A binder for this site has to cover a patch of greasy side chains while getting along with the charged ones around it. The target is a response regulator receiver protein from Pleurocapsales, and its site mixes leucine, isoleucine and methionine with several acidic residues, which are costly to bury without a partner.

The target sequence is: MMTKSSQSVRLLIVEDYPDNRELLMIMLQAIGYQPDWVSNGQEAIALLEEQQYDVILMDCQMPEMDGYEATRVIRQREKSQRHTIIIGLTAHVMKGDRQKCLDAGMDDYLSKPIDLDKLIKILDNWLQTLAE

The starting design is an 89-residue minibinder: PPPRELTPGEIARVVDEIGARVEERFDPDYDPTEEEIRRVVDEEFDRFLAEYPEYRPEDEEARLYLKKVVFAVDLLHARQRARERRRRQ

Structure prediction before any mutation:
């Protein structure tokens, strides 16, 4: 049951550094997800014009267009018609980093290095809200 | 992909617990090589499953897959730490 639900879930990874992206792919595949990925915020925005995702894992620090800027653009384009769940991935866990994610329009965040148990919990929490 | 013997939560526990052990084997300021990570993962993986036989996968294919996941996670975490440290300098 959970495996079928996780296989039907549309996850997008937005991460410019190949090792970080591979890590997320390996972790998510190990627990039954089949995520797509892009390497920057502009690609994420373009892809969202063609496909819908349940959850985006958005690296906060990327060159040119960081995850905060990408999130703001996504929210501006979504307006009141849609709300894609966006979880920020950040190396910085200071109090200001939390607020920065929320101010950009992200729904939640995870600190790096990613703990697989925390990744499962945050996805379960947010995917449950989609079923409601 | 083949059926999993462990639940996602059990996989996460194995991966995260072994990861903590592997990280403790290295000086925080030292960037281990891929070979060093592989050796330490092999040791800690075997040790963990000896200590907690309830997490042993039931066949060799599942065991090798789990070890591959653990190794990949630990290698990539080590590379991530090295990258972050270089950025601070």
């Amino acid at each position: 049951m959970m495996t079928k639900s996780s296989q039907s879930v549309r996850l997008l990874i937005v991460e410019d550094y190949p090792d970080n992206r591979e890590l997320l792919m390996i972790m998510l595949q190990a627990i039954g997800y089949q995520p797509d990925w892009v390497s920057n915020g502009q690609e994420a925005i373009a892809l969202l014009e063609e496909q819908q995702y349940d959850v985006i894992l958005m690296d906060c620090q990327m060159p040119e267009m960081d995850g905060y800027e990408a999130t703001r653009v996504i929210r501006q384009r979504e307006k009141s018609q849609r709300h894609t769940i966006i979880i920020g991935l950040t190396a910085h866990v200071m109090k200001g980093d939390r607020q920065k994610c929320l101010d950009a329009g992200m729904d939640d965040y995870l600190s790096k290095p990613i703990d697989l148990d925390k990744l499962i919990k945050i996805l379960d929490n947010w995917l449950q809200t989609l079923a409601e | 992909p083949p059926p999993r013997e462990l639940t996602p939560g059990e996989i996460a526990r194995v991966v995260d617990e072994i990861g903590a052990r592997v990280e403790e084997r290295f000086d925080p300021d030292y960037d281990p090589t891929e070979e060093e990570i592989r050796r330490v993962v092999d040791e800690e993986f075997d040790r963990f499953l000896a200590e907690y036989p309830e997490y042993r996968p039931e066949d060799e294919e599942a065991r090798l897959y789990l070890k591959k996941v653990v190794f990949a996670v630990d290698l990539l975490h080590a590379r991530q730490r090295a990258r972050e440290r270089r950025r601070r300098q």

Every structure and binding effect described here is computed, not measured.

The binder meets the target with two helices. Helix 1 lies against target I31, L116 and D117, while helix 3 crosses target L23, I26 and M27 and reaches toward Y17 and D19. Each variant is built on the baseline, the best design so far, and compared with it.

Changing I to V at position 18 is predicted to be harmless, with no real gain either. Neither side chain at this helix 1 position keeps contact with the target, and the starting design remains the baseline.

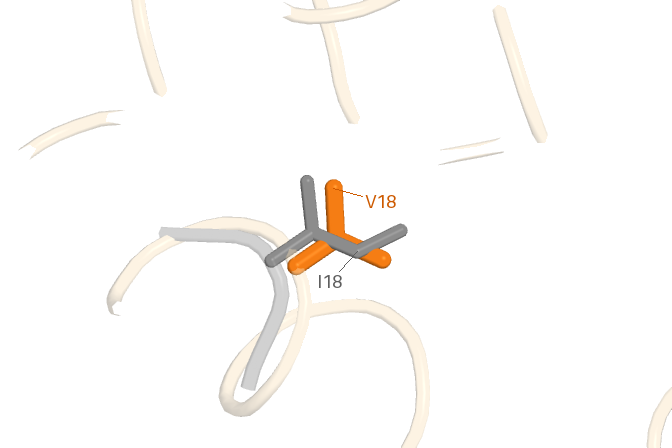
I to V at binder position 18, with the old side chain gray and the new one orange; target residues, blue in these close-ups, are too distant to appear. Each close-up shows one of several predicted models, with close polar atoms joined by dashes; the text counts only contacts that most of the models share.

E to S at position 84, in helix 3, is predicted to be neutral and is not kept. The glutamate only grazes target A91 and K112, so little seems to be lost when serine falls short of them.

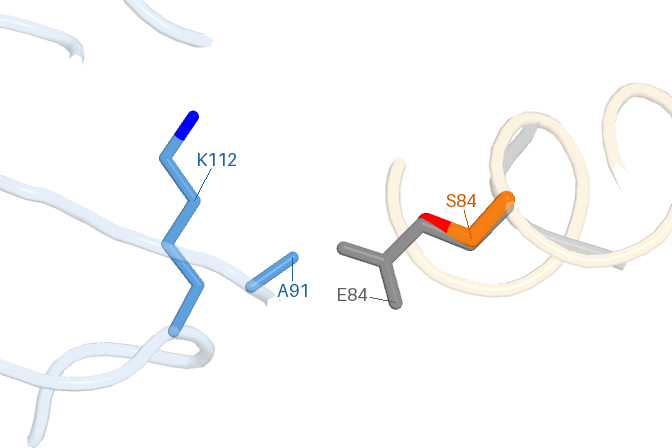
E to S at binder position 84, with target A91 and K112.

Swapping R to Q at position 79 is predicted to be harmful. This helix 3 arginine forms a salt bridge with target D19, and the variant cannot be placed reliably on the target. Glutamine can hydrogen bond but has no charge, which suggests that the charge matters.

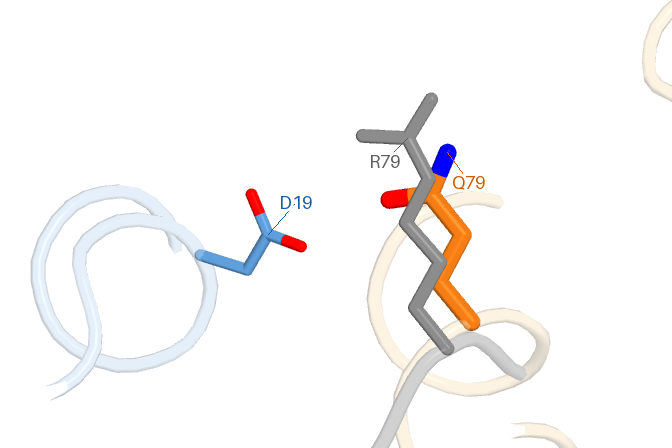
R to Q at binder position 79, with target D19.

For A to N at position 12, the predicted effect is harmful. The alanine sits on helix 1 against target L116 and D117, and with asparagine the binding mode becomes uncertain. A larger, polar group may not fit where the proteins come so close.

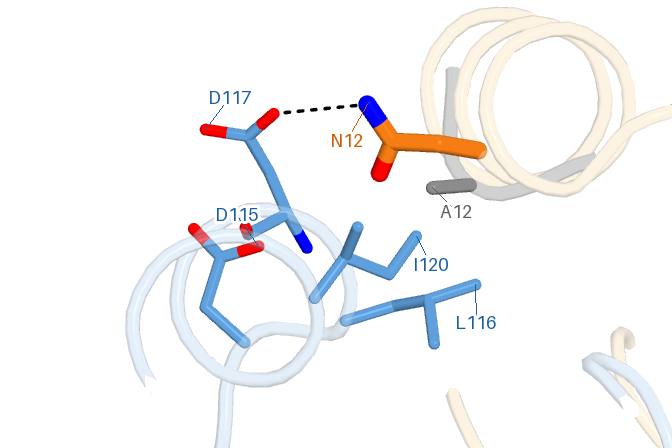
A to N at binder position 12, with target D115, L116, D117 and I120.

P to I at position 8 is predicted to be harmful. Proline rests on target I31 near the start of helix 1, and the variant has no dependable docking. Isoleucine is also nonpolar, so proline's compact shape or backbone rigidity may be what counts.

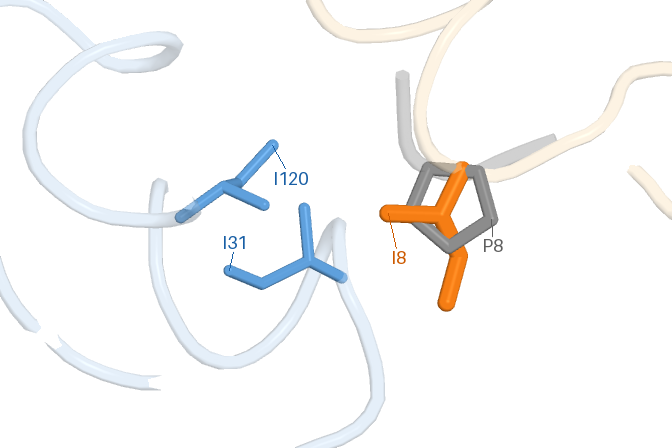
P to I at binder position 8, with target I31 and I120.

One variant combines A to V at position 12 with H to R at position 77, and it is predicted to be very harmful. Binder A12 lies against target L116 and D117, while H77, on helix 3, touches target L23 and hydrogen bonds to the backbone of I114. No convincing complex emerges. Crowding by valine or a charge beside the greasy patch could be responsible.

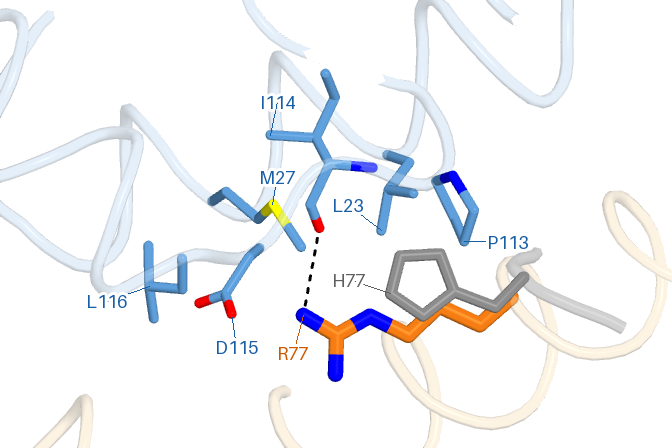
H to R at binder position 77, with target L23, M27 and P113 through L116.

Replacing V with M at position 73 comes out as harmful in the prediction. The helix 3 valine nestles against target L23 and M27, whereas the methionine variant has no well-defined placement. This spot probably suits a short hydrophobic group better than a long, flexible one.

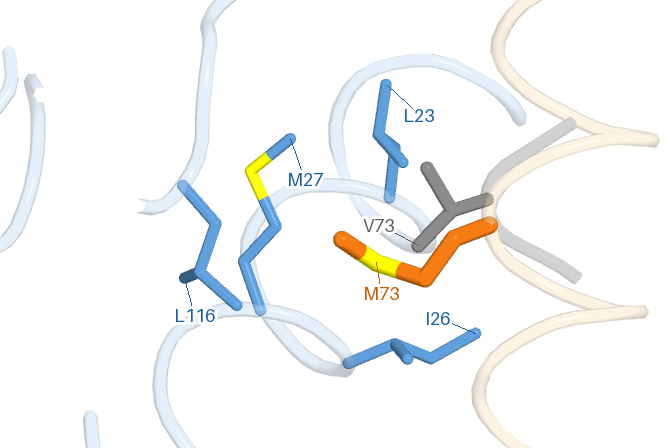
V to M at binder position 73, with target L23, I26, M27 and L116.

Together, R to F at position 4 and R to M at position 88 are predicted to be very helpful. Neither arginine has a lasting contact with the target. The new F4, in the loop before helix 1, lies against target A30, while M88 on helix 3 stays clear. Extra nonpolar contact is a plausible reason, but neither mutation is tested alone. Both enter the baseline.

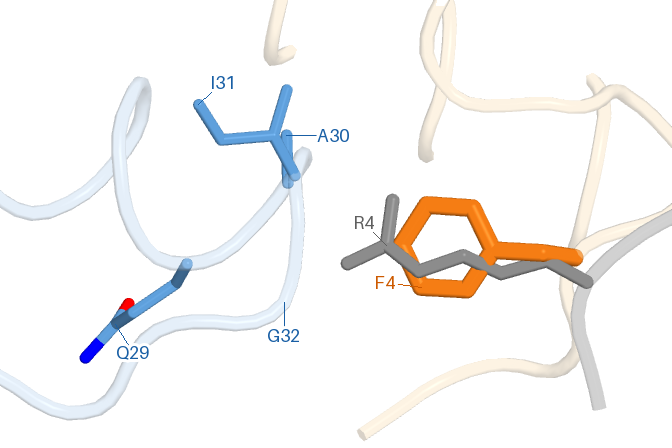
R to F at binder position 4, with target Q29, A30, I31 and G32.

Pairing A to L at position 12 with Q to S at position 80 is predicted to be strongly harmful. In the baseline, A12 touches target L116, and Q80 on helix 3 meets target K112 and P113. The variant finds no reliable fit. Leucine may be too large, serine too short, or both.

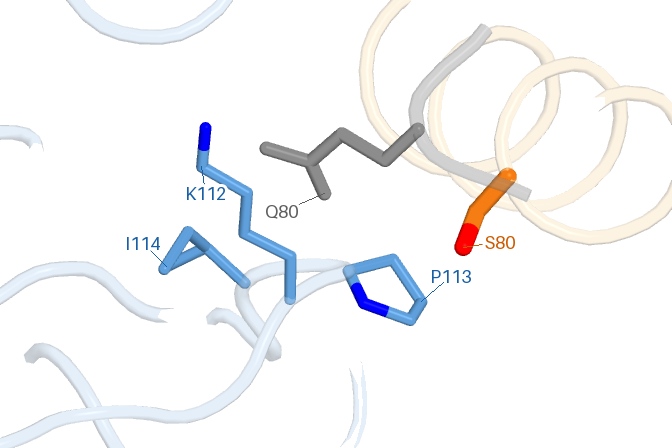
Q to S at binder position 80, with target K112, P113 and I114.

L to A at position 75 is predicted to be very harmful. Neither residue holds a contact with the target, yet other parts of helix 3 let go: H77 loses target P113 and its hydrogen bond to I114, and Q80 loses target K112. The leucine may support the binder's own structure, keeping its neighbours in position.

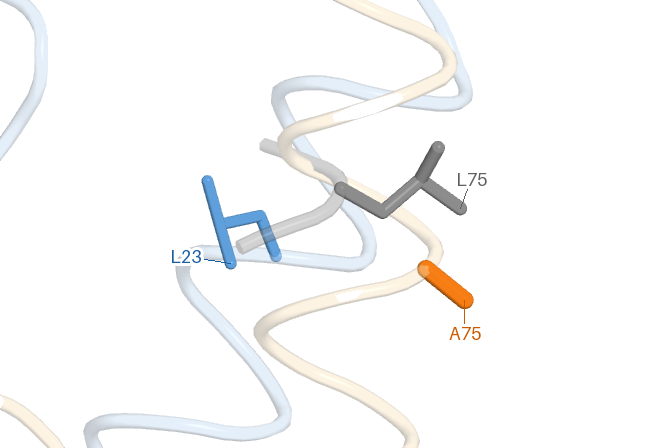
L to A at binder position 75, with target L23.

With A to L at position 12 and R to N at position 79, the predicted effect is severely harmful, and the complex is poorly defined. The variant adds bulk against target L116 and removes the charge that pairs with target D19. Earlier single mutations make both changes suspect.

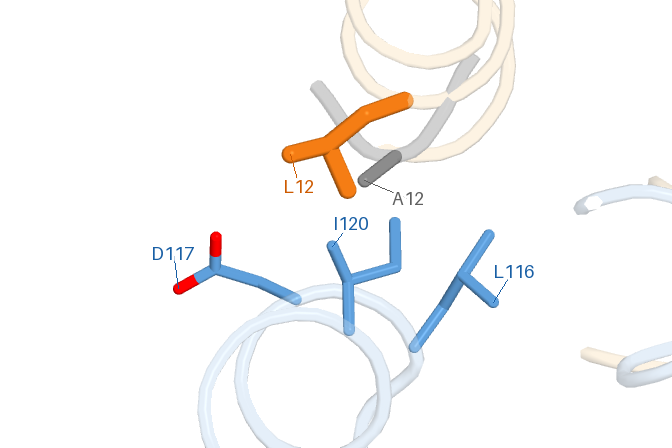
A to L at binder position 12, with target L116, D117 and I120.

F to Y at position 4 plus E to G at position 84 is predicted to be very harmful. Beforehand, F4 touches target A30 and E84 brushes target A91 and H92; afterward, no arrangement is trustworthy. The added hydroxyl may suit a nonpolar contact poorly, or glycine may loosen helix 3 where serine was tolerated.

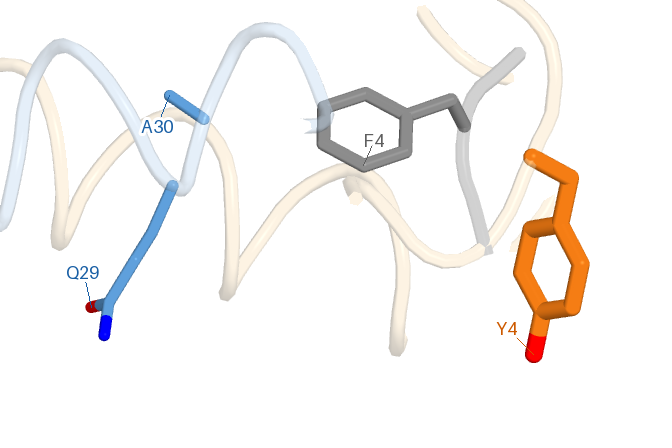
F to Y at binder position 4, with target Q29 and A30.

Mutating R to F at position 83 is predicted to be harmful. Both side chains reach from helix 3 to target Y17, so the contacts do not explain the difference.

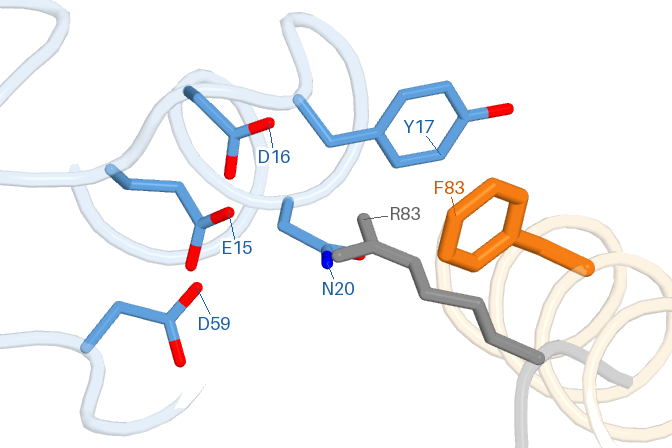
R to F at binder position 83, with target E15, D16, Y17, N20 and D59.

H to Y at position 77 is predicted to be helpful. The baseline histidine lies against target P113 and I114. Tyrosine keeps the hydrogen bond to the I114 backbone and sets its ring against target L23 and M27, although binder Q80 loses target K112. A ring with a polar tip seems well matched to a greasy patch beside an exposed backbone, and Y77 joins the baseline.

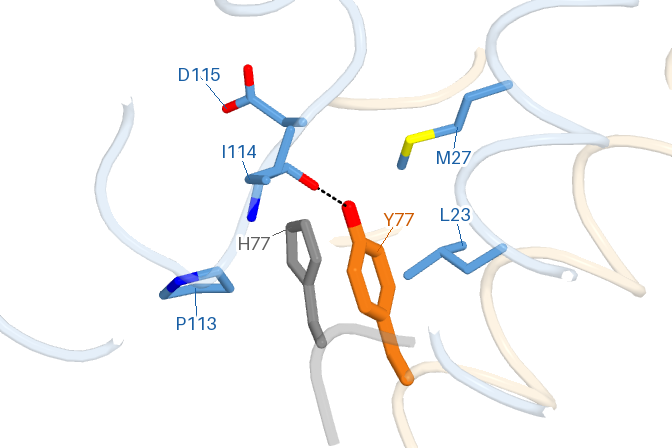
H to Y at binder position 77, with target L23, M27, P113, I114 and D115.

For D to N at position 16, the predicted effect is helpful. The helix 1 aspartate hydrogen bonds to the backbone of target L116 and D117, but puts its negative charge near target D115. Asparagine trades those bonds for one to D115 itself, and binder Y77 and Q80 both gain contact with target P113. Turning a repulsion into a hydrogen bond likely explains the gain, and N16 is carried forward.

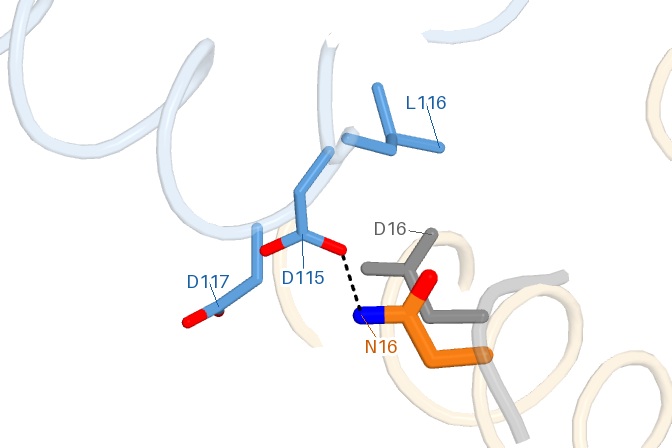
D to N at binder position 16, with target D115, L116 and D117.

A to Y at position 12 is predicted to be very harmful. Alanine's close fit against target L116 and D117 gives way to an uncertain complex. Every variant that enlarges this residue fares worse, which points to a lack of room.

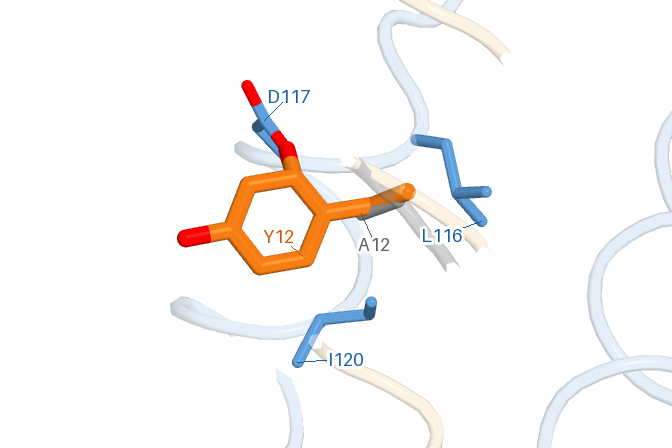
A to Y at binder position 12, with target L116, D117 and I120.

Changing L to F at position 76 is predicted to be harmful. The helix 3 leucine lies across target D19, E22 and L23, and phenylalanine exchanges the E22 contact for N20. Meanwhile, binder N16 loses its bond to target D115, and Y77 comes away from target L23 and M27. The ring appears to shift the binder at the expense of contacts elsewhere.

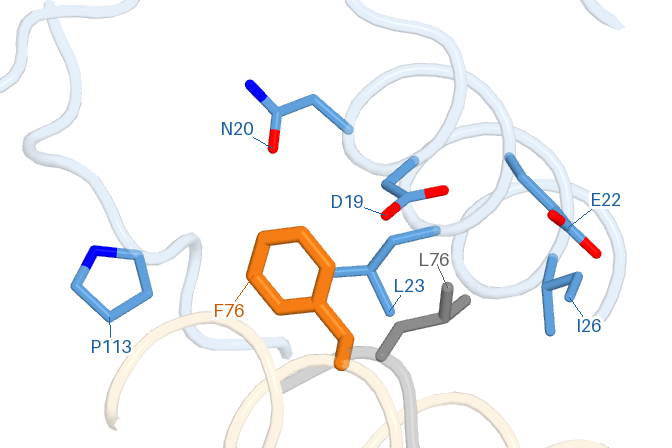
L to F at binder position 76, with target D19, N20, E22, L23, I26 and P113.

The predicted effect of P to Y at position 8 is strongly harmful. Proline now tucks against target I31 and I120, and the tyrosine variant cannot be docked with confidence. As with isoleucine, a bulkier residue seems a poor substitute for the small, rigid ring.

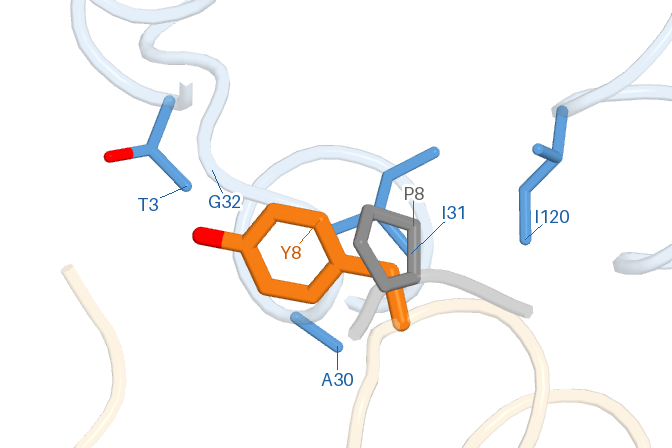
P to Y at binder position 8, with target T3, A30, I31, G32 and I120.

K to F at position 68 is predicted to be helpful, and it is kept. The helix 3 lysine has no persistent target contact, and phenylalanine only skims target I26. A nonpolar group may suit the rim of the greasy patch better than a charge, though so light a touch explains little.

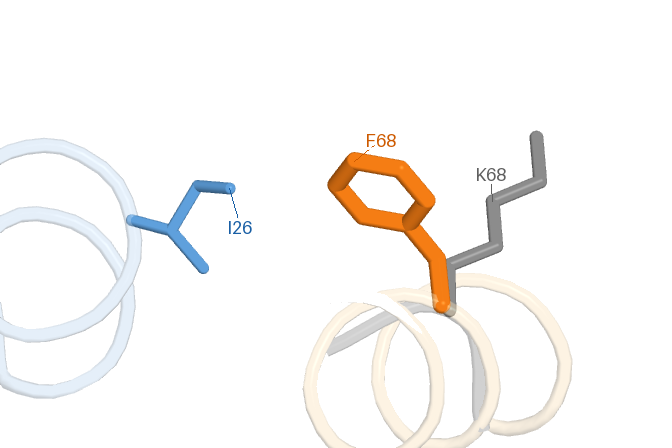
K to F at binder position 68, with target I26.

That variant is the best design overall, carrying F4, N16, F68, Y77 and M88. It is predicted to be far better than the start, with a confidently modelled interface.

Its sequence is: PPPFELTPGEIARVVNEIGARVEERFDPDYDPTEEEIRRVVDEEFDRFLAEYPEYRPEDEEARLYLKFVVFAVDLLYARQRARERRRMQ

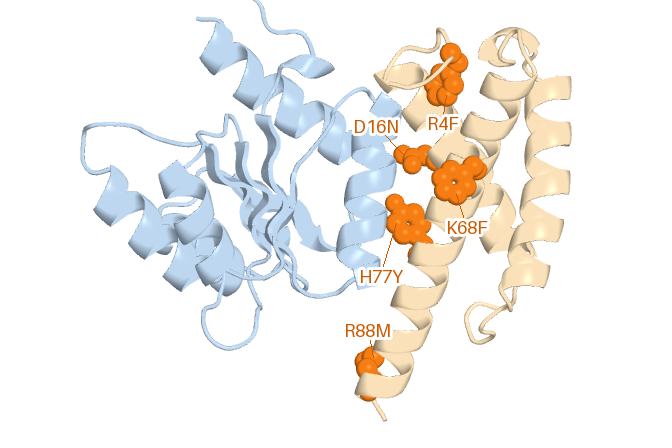
The final complex, with the target pale blue, the binder pale orange and the side chains that differ from the start as orange spheres.

The predictions favor a binder that covers the target's greasy surface with modestly sized side chains. On helix 1, that means P8 against target I31 and I120, and A12 and V15 against target L116. On helix 3, A72, V73 and L76 cover target L23, I26 and M27, while Y77 combines nonpolar contact with a hydrogen bond to the backbone of target I114.

Around that core, they favor matched polar partners: a positive R79 for target D19, a neutral N16 for target D115, and arginine over phenylalanine beside target Y17. Binder Q80 adds a hydrogen bond to target N20. Nonpolar replacements are favored at binder position 68 and, as a pair, at 4 and 88, although none is a firm contact in the final complex. The changes to avoid in the binder are extra bulk at 8, 12, 73 or 76, a negative charge at 16, loss of the charge at 79, and trimming L75, which seems to matter without gripping the target itself.